# Fitting a minibinder to a Desertifilum glycosyltransferase

A phenylalanine sits on a loop of the target, offering its aromatic ring to a binder. The target is a family 2 glycosyltransferase from Desertifilum, possibly just one domain, and the binder is a 76-residue miniprotein with two helices.

Target sequence: MSHSHVSRRCVSLQIVPQQLTLQFPLPTMMQLGNTVGSGLILGKQHYAELVGWGSAVGGVFDVDVRYAIALGQPNWVRPETFQARQEAYTTRVHWLKLVQKLTLNPVPLRRAFGIFYYLEKYFGIQAAQQVPDEVLGQLVGVLPETIAIARKSRNLPPAPQPLSTLQPALSQKS

Starting binder: MSLAEKMDEILEEIRKELAKLAKEIKEKIFATKDVKEKKKYIDLYEILHGIAAIYGDAEQKVERELERERRRRRRR

Predicted starting complex, target first:
């Protein structure tokens, strides 16, 4: 709510590339809660990952996260048993496989439509429209301009501000 | 140095190597466009998750042993 010069709809979005890596359980793996519709987008140097409810986060697989975006109202807990850790890792792989199917399509616009479809289906229309075009592009390997075309074709509200415009100010001042 | 402390040092080295391998596998999954190669990398990634679950269990047990040693040194 504070510091919203524009009507940005990225609720709970934090774009703090190197600082966010320190805010997750970086050496210790956590599990996202099972609240349907909650999740994270984890940004890395050259790609991003969609991590839905129930998934493992942090630990050895997430040492290189540069930013994270909340979908819905995610929370996390430390798994206390071997079985809980196994289930969290299995769920994480499931979400990776889901998105990787989209990346096999050689047509960029088709990948852009696909990621909107998944976000709307699993996290709701508000979550889908609030993710910056650059982040959606990093999820499925397309240019932000391709995402913008897909967004317009789906009659969604105007895109949020570009990630690059916000990222330097947030990483330096926040 | 106690044996539990030595085990903790080895686990830290293992954590670092697991992180390096996880990053490499992920980068290959993302970069590969061939269906069969991508599936192979995803299968390796899945195996690595199984290893990470075992590592997490070991880490927890060693942490508990280190805490037990700390209490014993305090004579309580």
């Amino acid at each position: 709510m504070s510091h919203s010069h524009v009507s940005r709809r990225c609720v709970s979005l934090q774009i703090v590339p190197q600082q966010l890596t320190l805010q997750f359980p970086l050496p210790t793996m956590m599990q996202l809660g099972n609240t349907v519709g909650s999740g994270l987008i984890l940004g890395k140097q050259h790609y991003a990952e969609l991590v839905g409810w129930g998934s493992a986060v942090g630990g050895v697989f997430d040492v290189d996260v540069r930013y994270a975006i909340a979908l819905g109202q995610p929370n996390w807990v430390r798994p206390e048993t071997f079985q809980a850790r196994q289930e969290a890792y299995t769920t994480r792989v499931h979400w990776l496989k889901l998105v990787q199917k989209l990346t096999l399509n050689p047509v960029p616009l088709r990948r852009a439509f696909g990621i909107f479809y998944y976000l709307e289906k699993y996290f709701g229309i508000q979550a889908a429209q609030q993710v910056p075009d650059e982040v959606l592009g990093q999820l499925v390997g397309v240019l932000p301009e391709t995402i913008a075309i897909a967004r317009k074709s789906r009659n969604l509200p105007p895109a949020p501000q570009p990630l690059s415009t916000l990222q330097p100010a947030l990483s330096q001042k926040s | 140095m106690s044996l539990a402390e030595k085990m903790d040092e080895i686990l830290e080295e293992i954590r670092k190597e697991l992180a390096k391998l996880a990053k490499e596998i992920k980068e290959k999954i993302f970069a590969t466009k061939d269906v069969k190669e991508k599936k192979k990398y995803i299968d390796l990634y899945e195996i690595l998750h199984g290893i990470a679950a075992i590592y997490g269990d070991a880490e927890q047990k060693v942490e508990r042993e280190l805490e037990r040693e700390r209490r014993r040194r305090r004579r309580r």

All structures and outcomes here are computational predictions about the interface, not measurements.

That phenylalanine is the target's Phe61, surrounded by binder residues Ala22, Tyr45, Leu48, His49 and Ala52. The binder's second helix also runs along the target's helical surface from Phe82 to Leu104. Each step mutates the parent sequence, meaning the best design so far, and is compared with it.

## Step 1: F30R/Y45R/D57Y

F30R/Y45R/D57Y is predicted to impair binding severely. In the parent, Phe30 rests on target Tyr47, Tyr45 covers target Phe61, Val93 and Leu96, and Asp57 forms a salt bridge with target Arg85. The mutant cannot be placed reliably. Putting charges on nonpolar patches and removing an ion pair could each contribute.

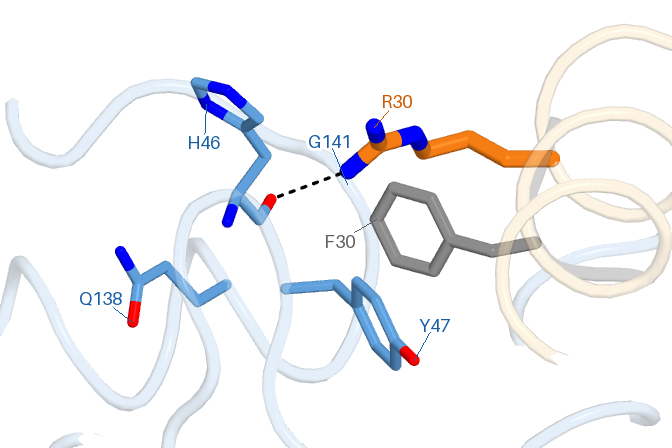
F30R near target His46 and Tyr47, with the old side chain gray, the new one orange and target residues blue. Each close-up shows one of several predicted models, with close polar atoms joined by dashes; the discussion ignores those that don't recur across predictions.

## Step 2: K23E/K26N/A52F

The K23E/K26N/A52F variant is expected to be a far weaker binder, and its position on the target is uncertain. Lys26 had paired with target Glu49, while Lys23 only grazed the target. Ala52 had fitted against target Phe61 and Tyr89, where a phenyl ring may lack room.

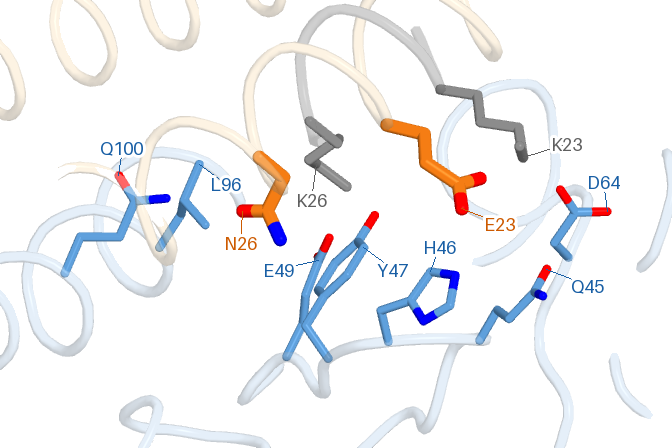
K26N and K23E near target Tyr47, Glu49 and Asp64.

## Step 3: I29G/E46D

With I29G/E46D, the design is predicted to bind much more weakly. No dependable complex emerges, so the reasons are inferred. Glycine removes Ile29's contact with target Gln100 and tends to loosen helices. Aspartate may be too short to keep Glu46's salt bridge to target Lys97.

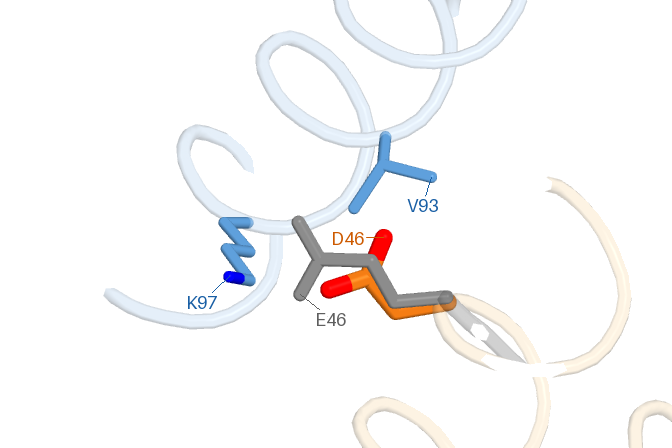
E46D beside target Val93 and Lys97.

## Step 4: F30P/A53I

F30P/A53I is predicted to impair binding sharply, leaving no trustworthy docked arrangement. Proline removes the ring touching target Tyr47 and may distort the first helix. Isoleucine adds bulk where Ala53 nestles among target Phe82, Gln86 and Tyr89.

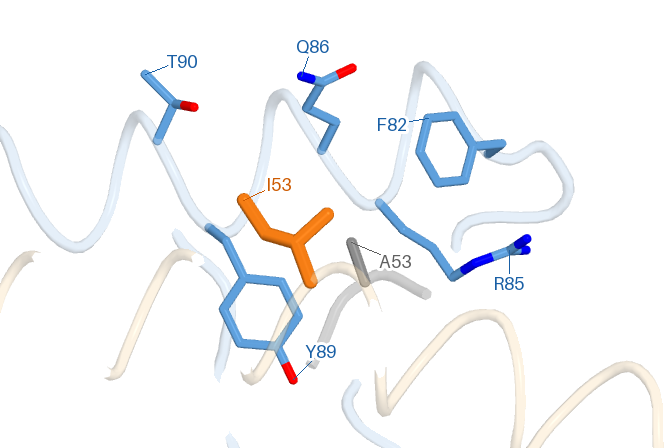
A53I among target Phe82, Gln86 and Tyr89.

## Step 5: K23E/E27L

K23E/E27L is predicted to leave binding about the same. Both positions were peripheral. Now Glu23 forms a salt bridge with target Lys44 and a hydrogen bond to target Tyr47, which Leu27 also touches. These additions bring no net gain, and the starting sequence remains the parent.

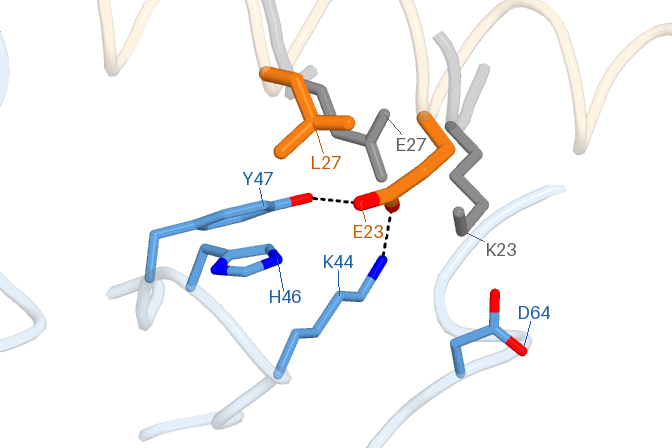
K23E and E27L near target Lys44, Tyr47 and Asp64.

## Step 6: K26Q/K33R

K26Q/K33R is predicted to improve binding. Lys26 paired with target Glu49 but also lay near the target's positive Lys44 and Arg92. Neutral Gln26 hydrogen-bonds to target Lys44, Glu49 and the Phe61 backbone, plausibly avoiding that repulsion. Where Lys33 only brushed target Leu104, Arg33 reaches the backbone of target Thr103, though it approaches the like-charged Arg111. Either mutation could be responsible, and both enter the parent sequence.

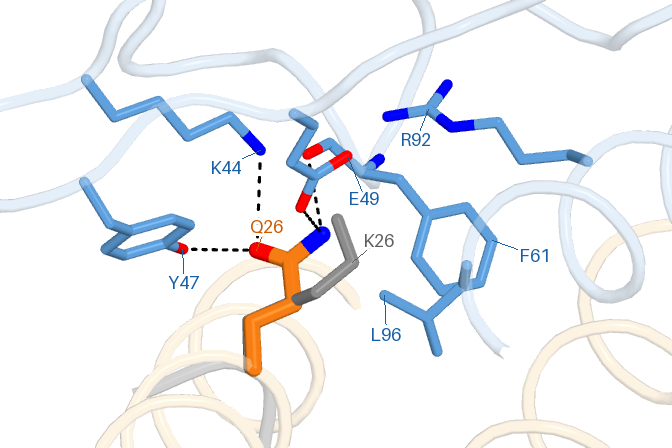
K26Q among target Lys44, Glu49, Phe61 and Arg92.

## Step 7: R15W/L18M/G50K

Adding R15W/L18M/G50K gives what is expected to be a stronger binder. Arg15 only skimmed target Val60 and Val63, whereas Trp15 lies across both and against target Arg8 and Gly59. Binder Asp8 also gains a salt bridge to target Arg8.

Met18 keeps leucine's contact with target Val60. Lys50, like the glycine before it, has no lasting target contact, but may steady the helix. The broad tryptophan ring is an appealing explanation, although it is not tested alone. All three mutations are carried forward.

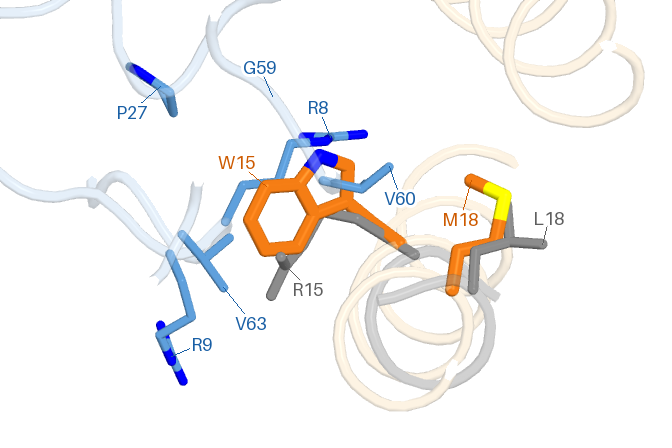
R15W and L18M by target Arg8, Gly59, Val60 and Val63.

## Step 8: E12R/K38L/E59D

The E12R/K38L/E59D variant is predicted to bind more weakly. Leu38 still touches target Leu104 but cannot make lysine's hydrogen bonds to target Gln100 and Thr103. Arg12 loses the hydrogen bond to target Ser7, and the shorter Asp59 loses the salt bridge to target Arg8. Polar contacts thus fail at both ends of the interface.

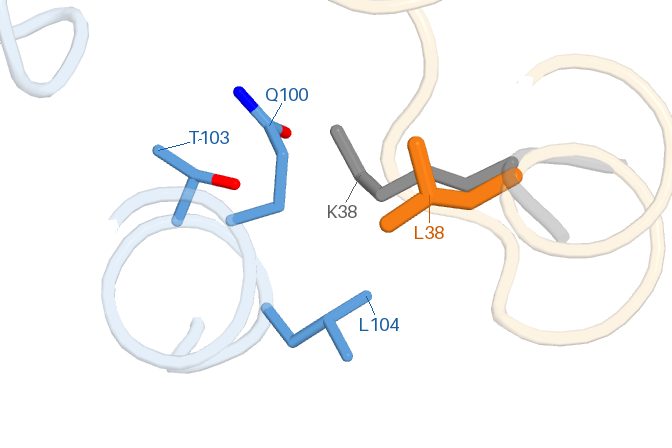
K38L beside target Gln100, Thr103 and Leu104.

## Step 9: D8Y/V35H

Little change in binding is predicted for D8Y/V35H. His35 touches target Leu104 as valine did. Tyr8 gives up the salt bridge to target Arg8, suggesting that this ion pair is dispensable. The parent is kept.

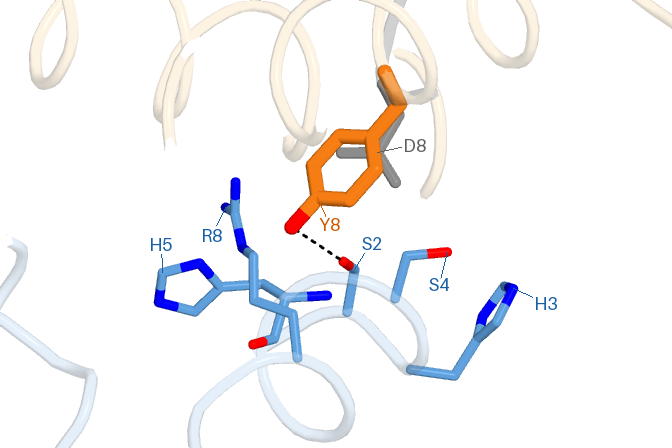
D8Y near target His5 and Arg8.

## Step 10: L11I/M18L/E46L

L11I/M18L/E46L is expected to make a weaker binder. Position 11 had little contact to lose, and Leu18 still meets target Val60. Leu46 retains contact with target Val93 but has no charge to pair with target Lys97, a likely cost. Binder Asp8 also loses its salt bridge.

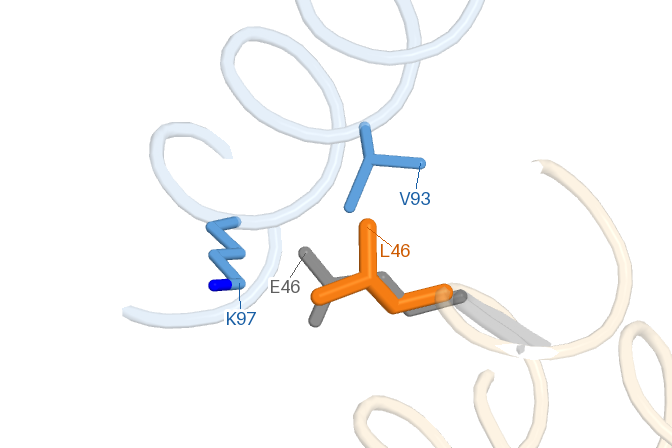
L11I/M18L/E46L at position 46, beside target Val93 and Lys97.

## Step 11: I42D/E63Q/R64H

I42D/E63Q/R64H is predicted to impair binding. Ile42 lay against target Lys97 and Gln100, whose side chains have nonpolar stretches. Asp42 instead hydrogen-bonds to Gln100, while binder Ile29, Phe30 and Lys38 all lose touch with that residue, suggesting a disturbed cluster. Gln63 also drops the salt bridge to target Arg78. Position 64 was marginal already.

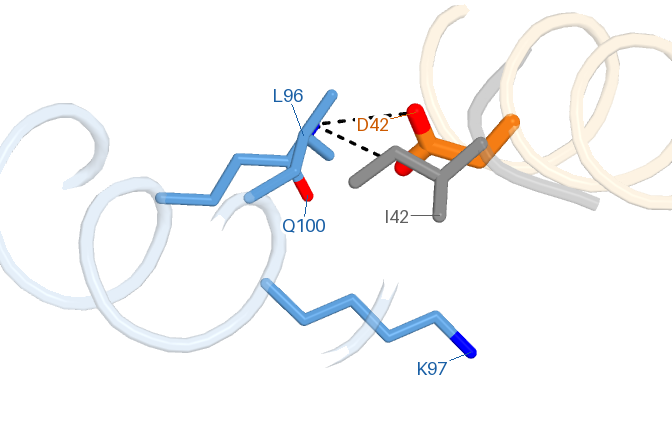
I42D near target Leu96, Lys97 and Gln100.

## Step 12: K38E/I42V

Carrying K38E/I42V, the design is predicted to bind more weakly. Glu38 touches target Gln100 and Leu104 but lacks lysine's hydrogen bonds to Gln100 and Thr103, probably because its carboxylate cannot donate them. The smaller Val42 keeps target Lys97 but no longer reaches Gln100, and binder Phe30 loses that contact too.

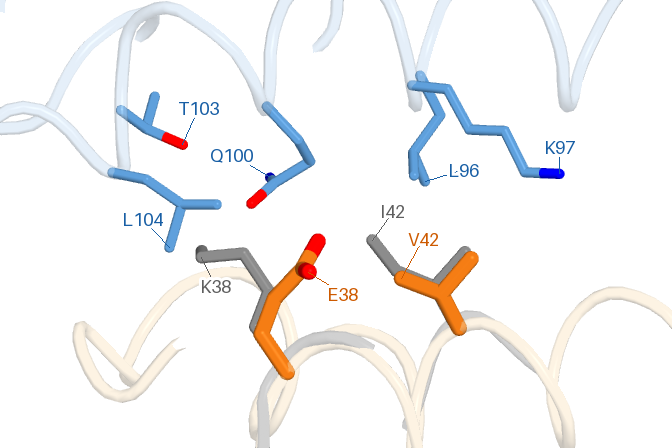
K38E and I42V along target Lys97, Gln100, Thr103 and Leu104.

## Step 13: L48M/R70M

L48M/R70M is expected to bind about as well as the parent, which stays in place. Met48 takes over leucine's contact with target Phe61, consistent with their similar size and nonpolar character. Neither residue at position 70 engages the target consistently.

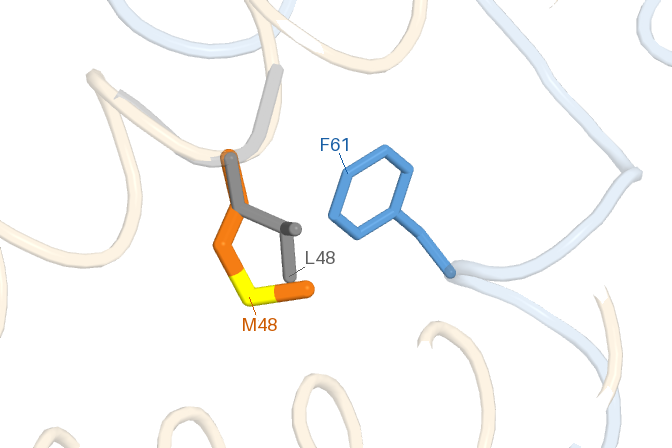
L48M beside target Phe61.

## Step 14: A53I/Y55Q/E63R

A53I/Y55Q/E63R is predicted to impair binding. Gln55 loses tyrosine's hydrogen bond to target Arg8, and Arg63 cannot pair with target Arg78 as glutamate did. Ile53 keeps most of alanine's neighbors, but binder Ile54 leaves target Phe82 and binder Gln60 releases the backbone of target Glu80. The extra bulk may be nudging the helix away.

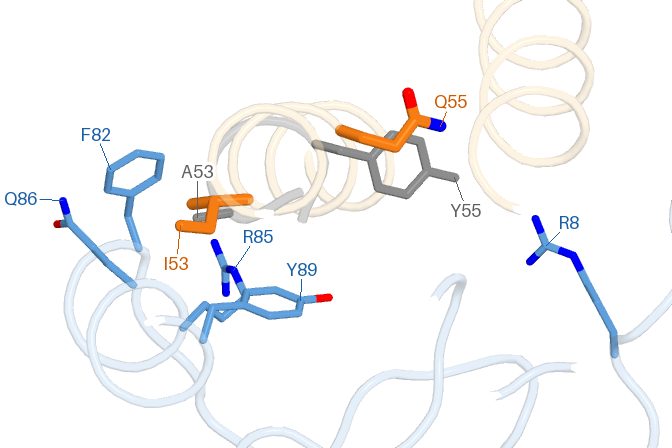
A53I and Y55Q with target Arg8, Phe82, Gln86 and Tyr89.

## Step 15: F30I/K38R

For F30I/K38R, predicted binding is essentially unchanged. Arg38 preserves the hydrogen bonds to target Gln100 and Thr103, as expected of another long donor. Ile30 still meets target Tyr47, although it and binder Ile29 lose target Gln100. Neither mutation is adopted.

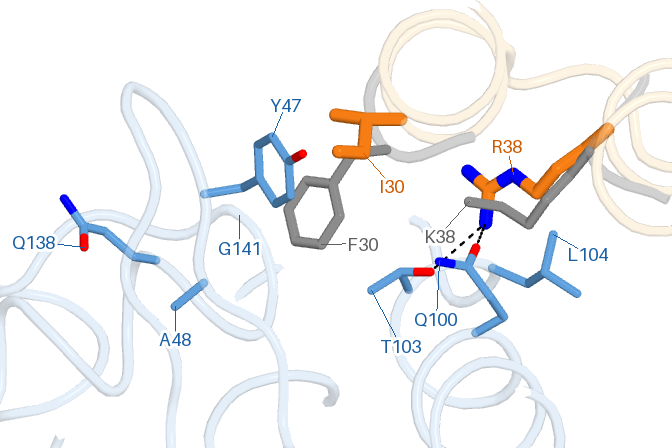
K38R and F30I near target Tyr47, Gln100 and Thr103.

## Step 16: F30L/R33Q

The F30L/R33Q variant is predicted to bind about as tightly as the parent. Leu30 keeps target Tyr47 while losing Gln100, so an aromatic ring seems optional here. Gln33 removes the positive charge near target Arg111 without making a lasting contact. The parent stands.

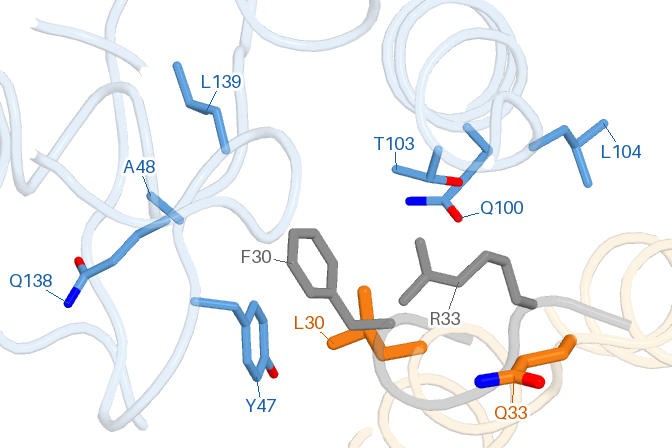
F30L and R33Q near target Tyr47, Thr103 and Leu104.

## Step 17: E12D/E27K

E12D/E27K is predicted to have little effect on binding. The shorter Asp12 loses the hydrogen bond to target Ser7. Lys27 removes a negative charge near target Asp64 but only grazes target Tyr47. The effects may be small or may cancel, and the parent is retained.

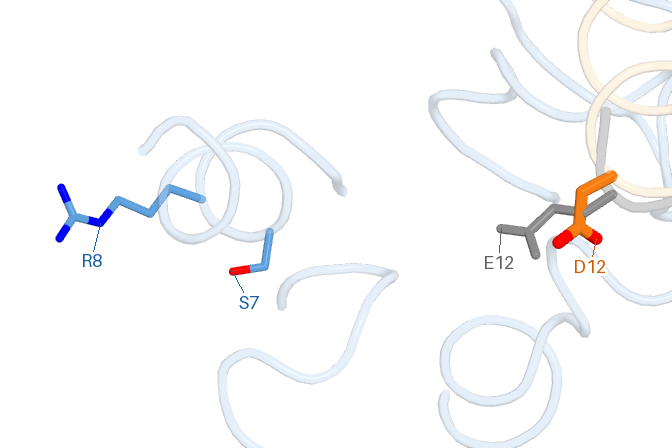
E12D near target Ser7 and Arg8.

## The resulting design

The best design comes from step 7 and carries R15W/L18M/K26Q/K33R/G50K. It is predicted to bind far more tightly than the start, with a confidently modelled interface. The hydrogen bonds seen for Gln26 and Arg33 in step 6 do not persist in this model, so their role remains uncertain.

Final binder: MSLAEKMDEILEEIWKEMAKLAKEIQEKIFATRDVKEKKKYIDLYEILHKIAAIYGDAEQKVERELERERRRRRRR

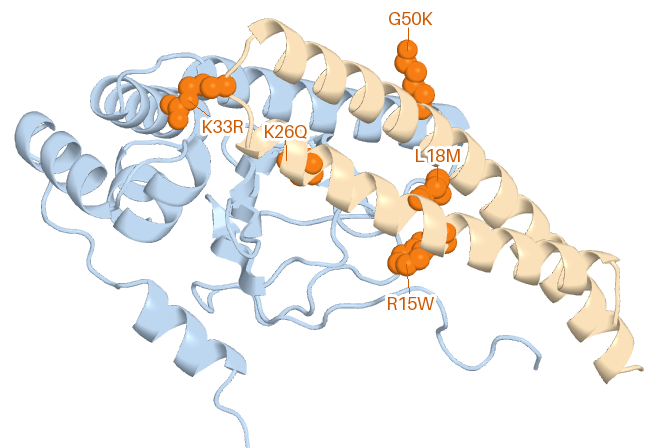
The final complex, with the target pale blue, the binder pale orange and side chains that differ from the start as orange spheres.

## What this target wants

The predictions favor close packing around target Phe61, supplied by binder Ala22, Tyr45, Leu48, His49 and Ala52, with methionine tolerated at 48. They favor alanine at 52 and 53, and a large aromatic at 15 over target Val60 and Val63. Position 30 accepts phenylalanine, isoleucine or leucine against target Tyr47, and position 26 suits a neutral polar residue amid mixed charges.

Along the target's helical surface, the predictions favor a long hydrogen-bond donor at binder position 38, isoleucine at 42 and glutamate at 46. Acidic residues at 57, 59 and 63 complement target Arg85, Arg8 and Arg78. Positions 8, 27, 35 and 70 appear more forgiving.

The changes to avoid are proline or glycine in the first helix, bulk at the snug alanines, charges replacing nonpolar contacts, and loss of the donor at 38 or the glutamates at 46 and 63. Because every step combines mutations, each of these preferences is an inference from the predictions.